A nanobody against urease subunit gamma, swap by swap

A helical surface that mixes greasy side chains with charged ones poses a chemical problem: a binder has to cover the nonpolar patches without stranding polar groups that were well served by water. The site considered here, on urease subunit gamma, is such a surface, with leucines and phenylalanines lying among glutamates and arginines.

The target sequence: MELTPREKDKLLLFTAALVAERRLARGLKLNYPESVALISAFIMEGARDGKSVASLMEEGRHVLTREQVMEGVPEMIPDIQVEATFPDGSKLVTVHNPII

The starting nanobody: QVQLQESGGGLVQPGGSLRLSCAASGRTSILYVDGWFRQAPGKGREFVASIGNFLGSTDYTDSVKGRFTISRDNAKNTMYLQMNNLKPEDTATYYCARGDGGRPASLPEGYDHWGQGTQVTVSS

In silico complex, binder last:
Amino acid sequence: MELTPREKDKLLLFTAALVAERRLARGLKLNYPESVALISAFIMEGARDGKSVASLMEEGRHVLTREQVMEGVPEMIPDIQVEATFPDGSKLVTVHNPII
Amino acid sequence: QVQLQESGGGLVQPGGSLRLSCAASGRTSILYVDGWFRQAPGKGREFVASIGNFLGSTDYTDSVKGRFTISRDNAKNTMYLQMNNLKPEDTATYYCARGDGGRPASLPEGYDHWGQGTQVTVSS
Repeated sequence: MELTPREKDKLLLFTAALVAERRLARGLKLNYPESVALISAFIMEGARDGKSVASLMEEGRHVLTREQVMEGVPEMIPDIQVEATFPDGSKLVTVHNPII
Repeated sequence: QVQLQESGGGLVQPGGSLRLSCAASGRTSILYVDGWFRQAPGKGREFVASIGNFLGSTDYTDSVKGRFTISRDNAKNTMYLQMNNLKPEDTATYYCARGDGGRPASLPEGYDHWGQGTQVTVSS
């Protein structure tokens, strides 16, 4: 099966997000890469579901709370940028301060 | 406020099947975990199964693995528990619950909202 580099990166992202979801369900606080993966996957899936850029920028700030991540992680993530596929094409979604 | 409503309980013979539903309404967090617990008379609530709402990660208590399947339908905001090959020891009141996923989903303390329960009785 031949995937573009971008398609391979998306698969790795979704795999990391699955691990993060399971770790949250175990009661673990997420580290930096887990937090980025989960929020990024949320943005990508929301775009495929047809949510607006504006909606995703707001909702992306409410995916994870400070209590769900390790100390220091919110400050390590000033923003998240994701190129996401919407029904009408690809768009860049930037979520500022995604862990309030 | 999240409200949860179970349905689908009943009386069934050993080896039979039931499908429980948990309809959710009201405002919820973006990420959450849904779970099923059961309680026999005089006992605490025992974890049965859980499922994450975003990516669908599941977990089951050992005694139900291979017999029970948790699933959800996001469009209907409804969670299901398919129970096959039921045994007398599965007799209990079954509760659905929802939590934010920041606490262990296998413990009742991991959940903030609970349904009223539905009775499942497995008897010949």

Residues are numbered sequentially along each chain, without an antibody numbering scheme. All structures and binding changes here are computed, and none is measured.

The binder starts with all three of its CDR loops on the target. In CDR1, Ile30 and Leu31 lie near target Val63. In CDR2, Phe54 through Thr58 gather around target Glu21 and its neighbors. In CDR3, Asp100 reaches target Gln68, while Pro104 and Ala105 meet the end of a target helix, from Ala25 to Gly27. Each candidate makes one or two swaps in the best binder so far, which I call the baseline.

The first candidate changes isoleucine 30 to serine and proline 104 to alanine. Its predicted affinity sinks far below the baseline. Binder Ile30 ordinarily rests against target Phe42, Glu59, His62 and Val63, and Pro104 against target Arg26 and Gly27. The variant has no reliable pose. Serine gives up nonpolar surface and alanine loosens the backbone, so either could be responsible.

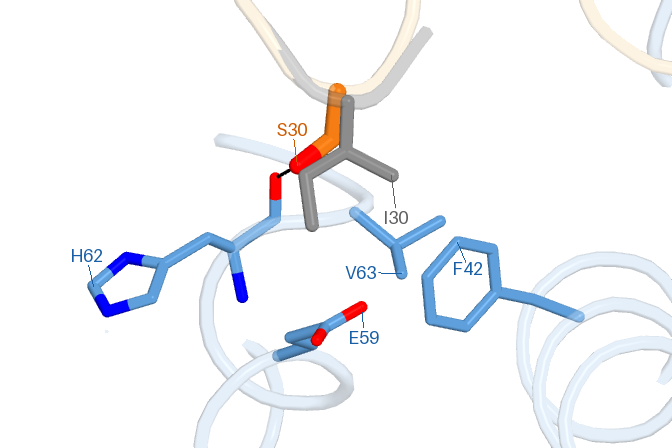
Isoleucine 30 to serine beside target Phe42, Glu59, His62 and Val63, with the old side chain gray, the new one orange and target residues blue. Throughout, dashed lines are the polar contacts of just the one model drawn; some don't hold up in repeat predictions, and the text doesn't count them.

Next comes phenylalanine 54 to tyrosine. The way I see it, this is a large predicted loss for binding. Binder Phe54 nestles among target Leu38, Ala41, Phe42 and Glu45, with its backbone hydrogen-bonded to Glu21. One added hydroxyl leaves the placement of the binder uncertain. I infer that the pocket lacks either room or a polar partner for that group.

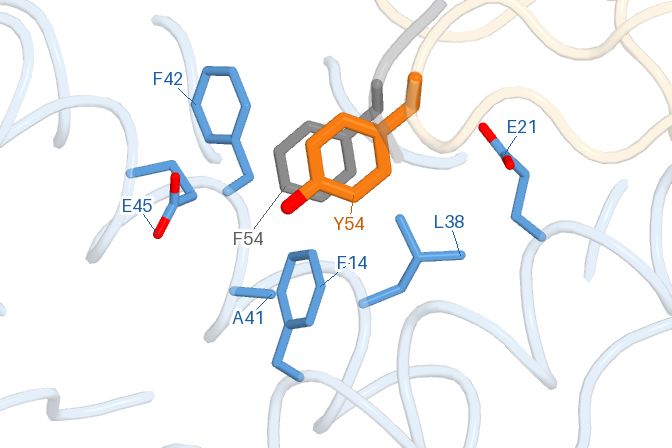
Phenylalanine 54 to tyrosine, with target Phe14, Glu21, Leu38, Ala41, Phe42 and Glu45.

Isoleucine 30 to valine, with alanine 105 to leucine, is expected to render the binder much less potent at binding than the baseline. Valine offers less carbon to the patch around target Phe42. Leucine adds bulk where Ala105 sits against target Ala25 and shares a backbone hydrogen bond with it. No dependable complex emerges to tell these effects apart.

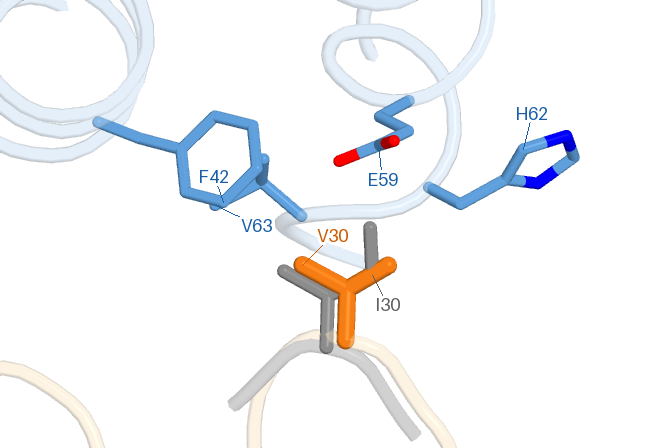
Isoleucine 30 to valine, with target Phe42, Glu59, His62 and Val63.

With phenylalanine 54 to tryptophan and glycine 101 to threonine, modelled affinity falls well below the baseline. Binder Gly101 only grazes target Leu24 and Gln68, whereas Phe54 fills the pocket by target Leu38 and Phe42. The new contacts cannot be read with confidence. An oversized ring is a plausible cause, though threonine may contribute.

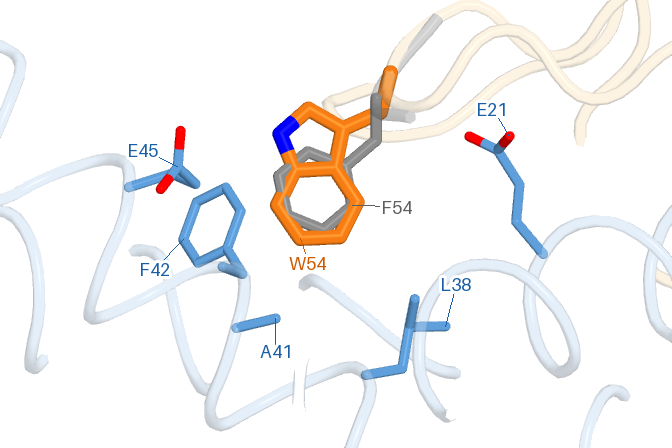
Phenylalanine 54 to tryptophan, with target Glu21, Leu38, Ala41, Phe42 and Glu45.

I read threonine 58 to alanine as a non-event for predicted binding. Binder residue 58 hydrogen-bonds to target Arg22 through its backbone, and alanine does so just as threonine does. The side chain seems to contribute little. The baseline keeps Thr58.

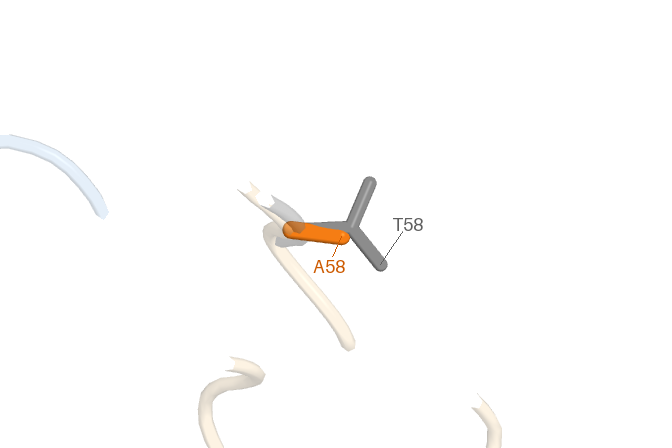
Threonine 58 to alanine, with no target residue near enough to draw.

Glycine 101 to arginine plus glycine 102 to alanine is predicted to leave the binder less potent than the baseline. Both glycines lie lightly against target Leu24 and Gln68, and Gly102 also brushes Gly27. Arg101 now leans on target Glu21 and Leu24 and forms a salt bridge with Glu21, while Ala102 just reaches Gln68. These contacts do not explain the decline. Stripping water from the charges, or restricting the loop, might cost more than the salt bridge returns.

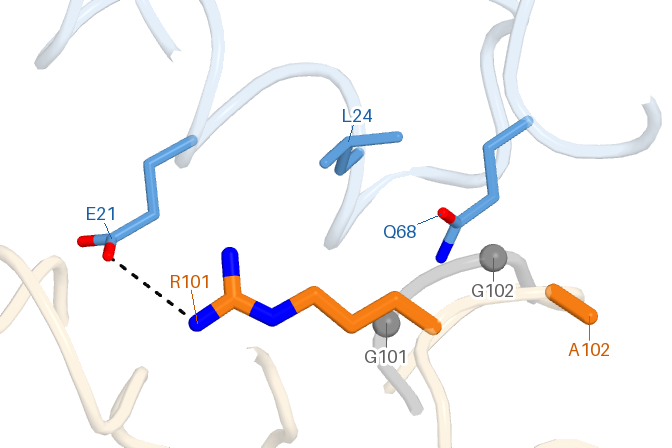
Glycine 101 to arginine and glycine 102 to alanine, with target Glu21, Leu24 and Gln68.

For phenylalanine 54 to serine together with alanine 105 to arginine, computed affinity drops far beneath the baseline. Serine cannot fill the space between target Leu38, Ala41 and Phe42, and arginine puts a long charged chain where a methyl group meets target Ala25. Either might explain why no trustworthy pose is found.

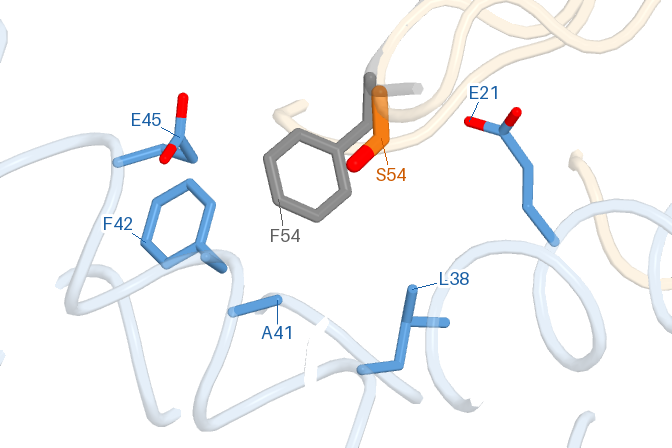
Phenylalanine 54 to serine, laid onto the baseline pose, with target Glu21, Leu38, Ala41, Phe42 and Glu45.

To my eye, leucine 55 to glycine with glycine 102 to tyrosine is a heavy predicted loss. Binder Leu55 covers target Ala17, Leu18 and Glu21, and its backbone bonds to Glu21. Glycine removes that cover, while tyrosine brings a large ring to a position that scarcely meets the target. The variant's position is unresolved, and the blame cannot be divided.

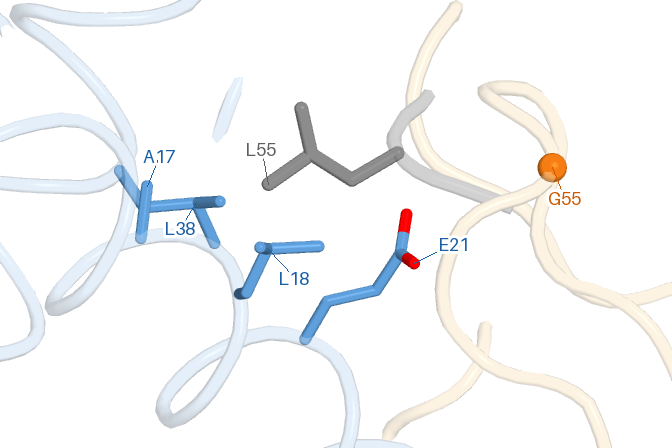
Leucine 55 to glycine, laid onto the baseline pose, with target Ala17, Leu18, Glu21 and Leu38.

Arginine 103 to histidine is expected to make the binder less potent than the baseline. Both side chains make only glancing contact with target Leu24, Ala25 and Gly27, so the contacts offer no explanation. Arginine might matter for the loop's shape or overall charge.

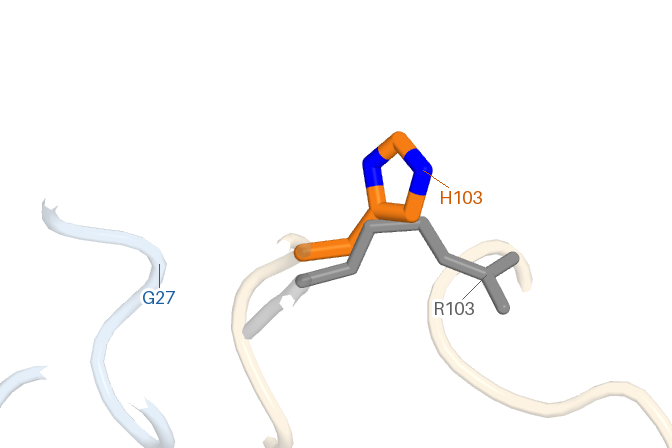
Arginine 103 to histidine, with target Gly27.

The variant with arginine 103 to glutamate and alanine 105 to glycine is predicted to have far lower affinity than the baseline. One swap reverses a charge at the edge of the interface. The other removes the methyl group against target Ala25 and frees the backbone that bonds to it. The prediction settles on no convincing arrangement, perhaps because CDR3 is less well held.

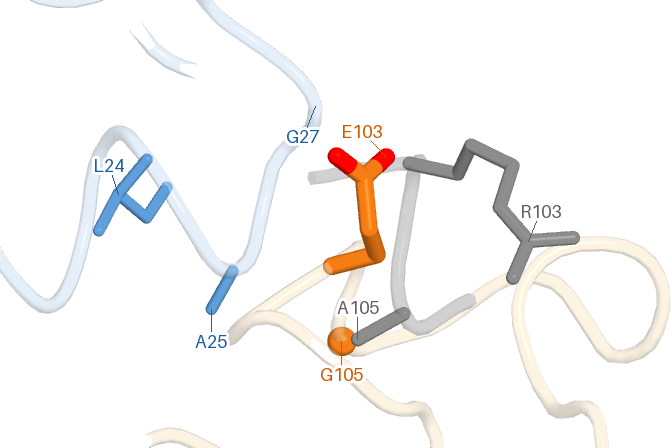
Arginine 103 to glutamate and alanine 105 to glycine, with target Leu24, Ala25 and Gly27.

As I see it, leucine 55 to aspartate, paired with alanine 105 to glycine, is a large loss for computed binding. Aspartate would put a negative charge against nonpolar target Ala17 and Leu18, close to the equally negative Glu21. That looks unfavorable, but the pose is unreliable and binder residue 105 also loses its methyl.

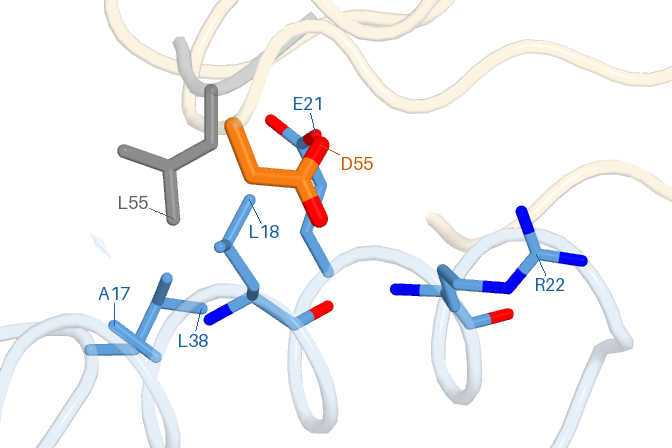
Leucine 55 to aspartate, laid onto the baseline pose, with target Ala17, Leu18, Glu21, Arg22 and Leu38.

Glycine 101 to leucine is predicted to render the binder more potent than the baseline. Where glycine hardly reaches the target, leucine settles onto Leu24 and Ala25. Its backbone hydrogen-bonds to target Gln68, while binder Asp100 loses its bond to that residue. With one bond traded for another, the gain likely comes from covering nonpolar surface without the charge that arginine brings to this position. Leu101 joins the baseline.

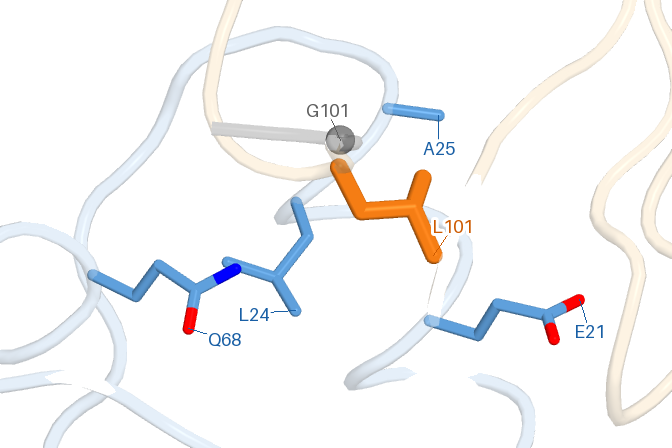
Glycine 101 to leucine, with target Glu21, Leu24, Ala25 and Gln68.

With leucine 31 to isoleucine and glycine 52 to threonine, modelled affinity rises above the baseline. Binder Ile31 keeps leucine's contact with target Val63 but gives up Leu38. Thr52 presses against target Glu21 and hydrogen-bonds to it, where glycine merely comes close, and the backbones of binder Phe54 and Gly56 let go of Glu21. A hydroxyl suits a carboxylate, but neither swap is tested alone. Both are carried forward.

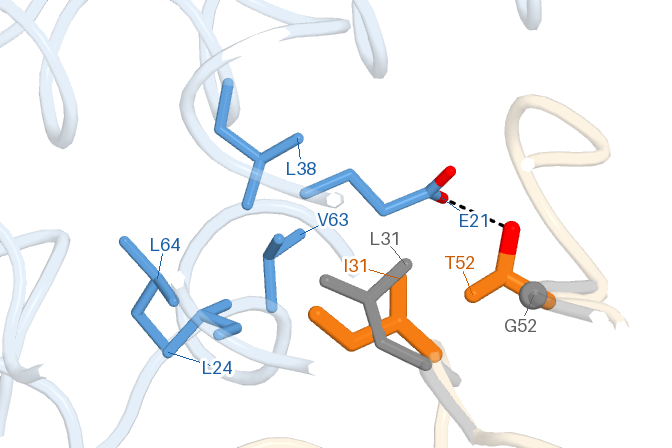
Leucine 31 to isoleucine and glycine 52 to threonine, with target Glu21, Leu24, Leu38, Val63 and Leu64.

I take threonine 52 to proline to be a severe predicted loss. Proline has no hydroxyl to offer target Glu21 and no backbone NH, and its ring could distort CDR2. No credible pose remains to show which matters more. The baseline keeps Thr52.

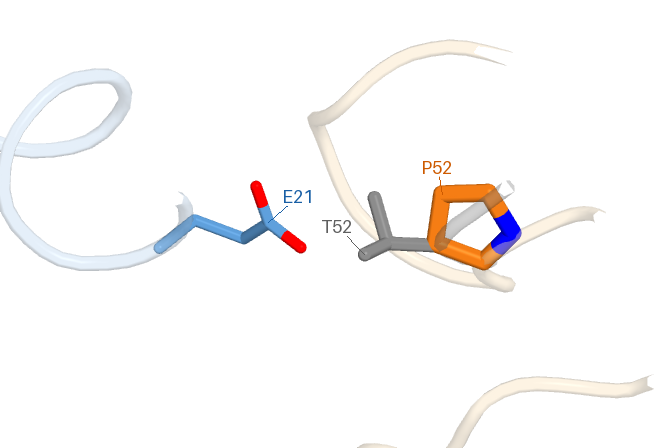
Threonine 52 to proline, with target Glu21.

Serine 57 to leucine with alanine 105 to tryptophan is expected to leave the binder far less potent than the baseline. Binder Ser57 hydrogen-bonds to target Glu21 and lies against Arg22. Leucine touches both but forms no such bond. Trp105 preserves alanine's packing and backbone bond with target Ala25, though binder Pro104 slips off target Arg26. Binder Ile31 and Leu101 pick up contacts with target Leu38 and Glu21, respectively, without making up the loss. Covering a carboxylate while removing one of its partners may be costly, as may crowding CDR3.

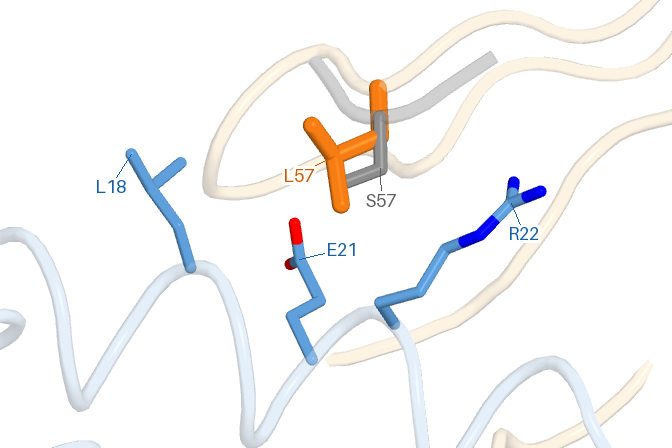
Serine 57 to leucine, with target Leu18, Glu21 and Arg22.

The glycine 102 to asparagine variant's predicted affinity stays about level with the baseline. By now binder Gly102 shares a backbone hydrogen bond with target Leu24. Asparagine loses it and only skims target Thr65, Glu67 and Gln68, but binder Asp100 regains its backbone bond to Gln68. The exchange appears even, and Gly102 stays.

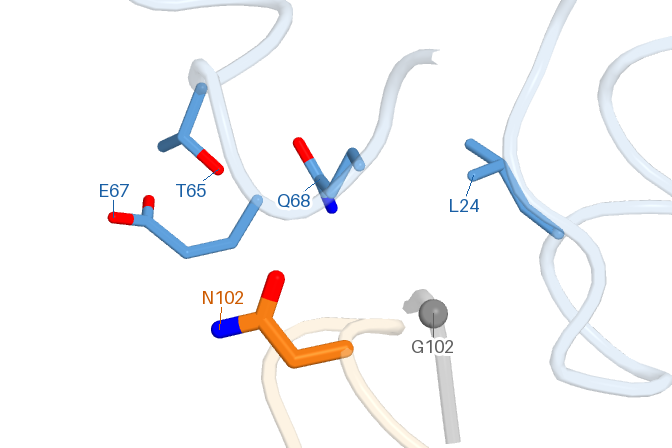
Glycine 102 to asparagine, with target Leu24, Thr65, Glu67 and Gln68.

In my reading, threonine 52 to asparagine with phenylalanine 54 to valine is a large predicted loss. Asn52 still touches target Glu21 but lacks threonine's hydrogen bond. Val54 reaches target Leu38 and Phe42 but falls short of Ala41 and Glu45. Backbone bonds appear from binder Val54 to target Glu21 and from binder Thr58 to target Arg22. They apparently cannot offset the emptier pocket and the missing side-chain bond.

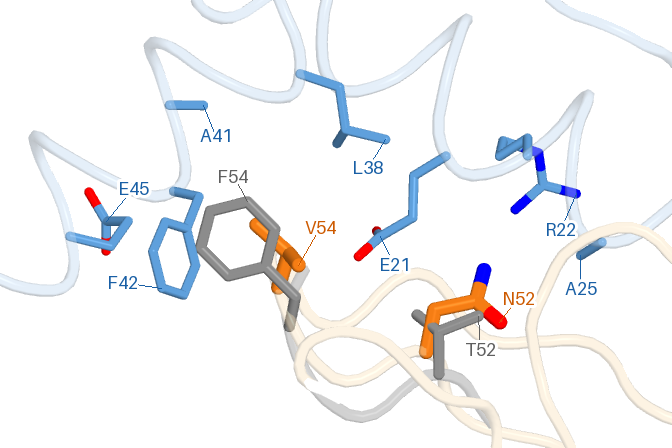
Phenylalanine 54 to valine and threonine 52 to asparagine, with target Glu21, Arg22, Ala25, Leu38, Ala41, Phe42 and Glu45.

Glycine 56 to lysine with serine 57 to asparagine is predicted to make the binder more potent than the baseline. Lys56, like glycine, has only a faint contact with target Glu21. Asn57 keeps serine's hydrogen bond to Glu21 and its contact with target Arg22, and its longer side chain adds a hydrogen bond to the backbone of target Leu18. That is the visible change, although lysine's charge could also help near a glutamate. Both swaps are kept.

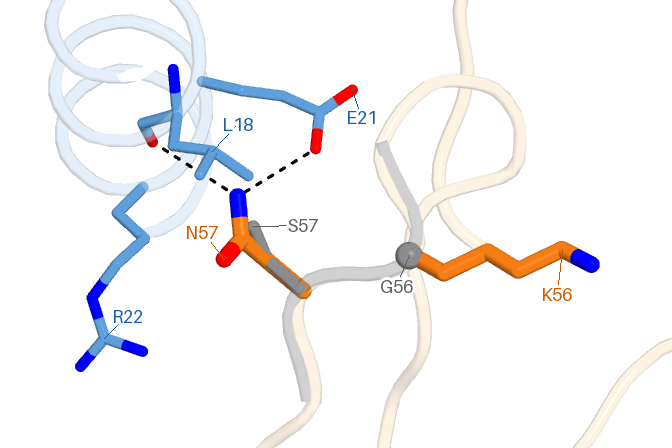
Serine 57 to asparagine and glycine 56 to lysine, with target Leu18, Glu21 and Arg22.

This last candidate is the best overall. It differs from the start by Ile31, Thr52, Lys56, Asn57 and Leu101, and it is predicted to bind far better, with a confidently modelled interface.

Its sequence: QVQLQESGGGLVQPGGSLRLSCAASGRTSIIYVDGWFRQAPGKGREFVASITNFLKNTDYTDSVKGRFTISRDNAKNTMYLQMNNLKPEDTATYYCARGDLGRPASLPEGYDHWGQGTQVTVSS

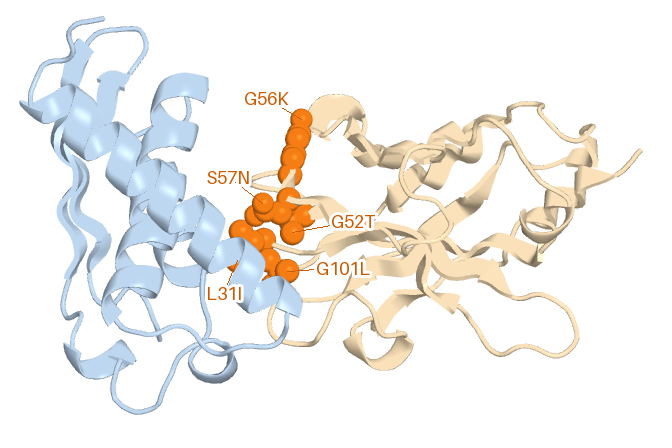
The final complex, with the target pale blue, the binder pale orange and the side chains that differ from the start as orange spheres.

The predictions favor a binder that pairs snug nonpolar packing with neutral hydrogen-bond donors around target Glu21. For packing, they favor phenylalanine at binder position 54, in the pocket by target Leu38, Ala41 and Phe42, and leucine at 101, on target Leu24 and Ala25. Binder Leu55, over target Phe14, Ala17 and Leu18, and Ile30, by target Phe42 and Val63, also look worth preserving, though they are only ever changed alongside another residue. For hydrogen bonding to target Glu21, the favored binder has threonine at 52 and asparagine at 57, each introduced as part of a pair. Binder Pro104 and a small Ala105 hold the end of the target helix, Arg103 is preferred to histidine, and positions 58 and 102 show some tolerance.

The computed results argue against even an added hydroxyl at binder position 54, and against proline at 52. With less certainty, because the swaps come in pairs, they discourage resizing 54 or 105, shrinking 30, putting glycine or a negative charge at 55, and making 57 nonpolar. They also warn that a new salt bridge or extra packing need not improve predicted binding, so each new contact has to be weighed against what it displaces.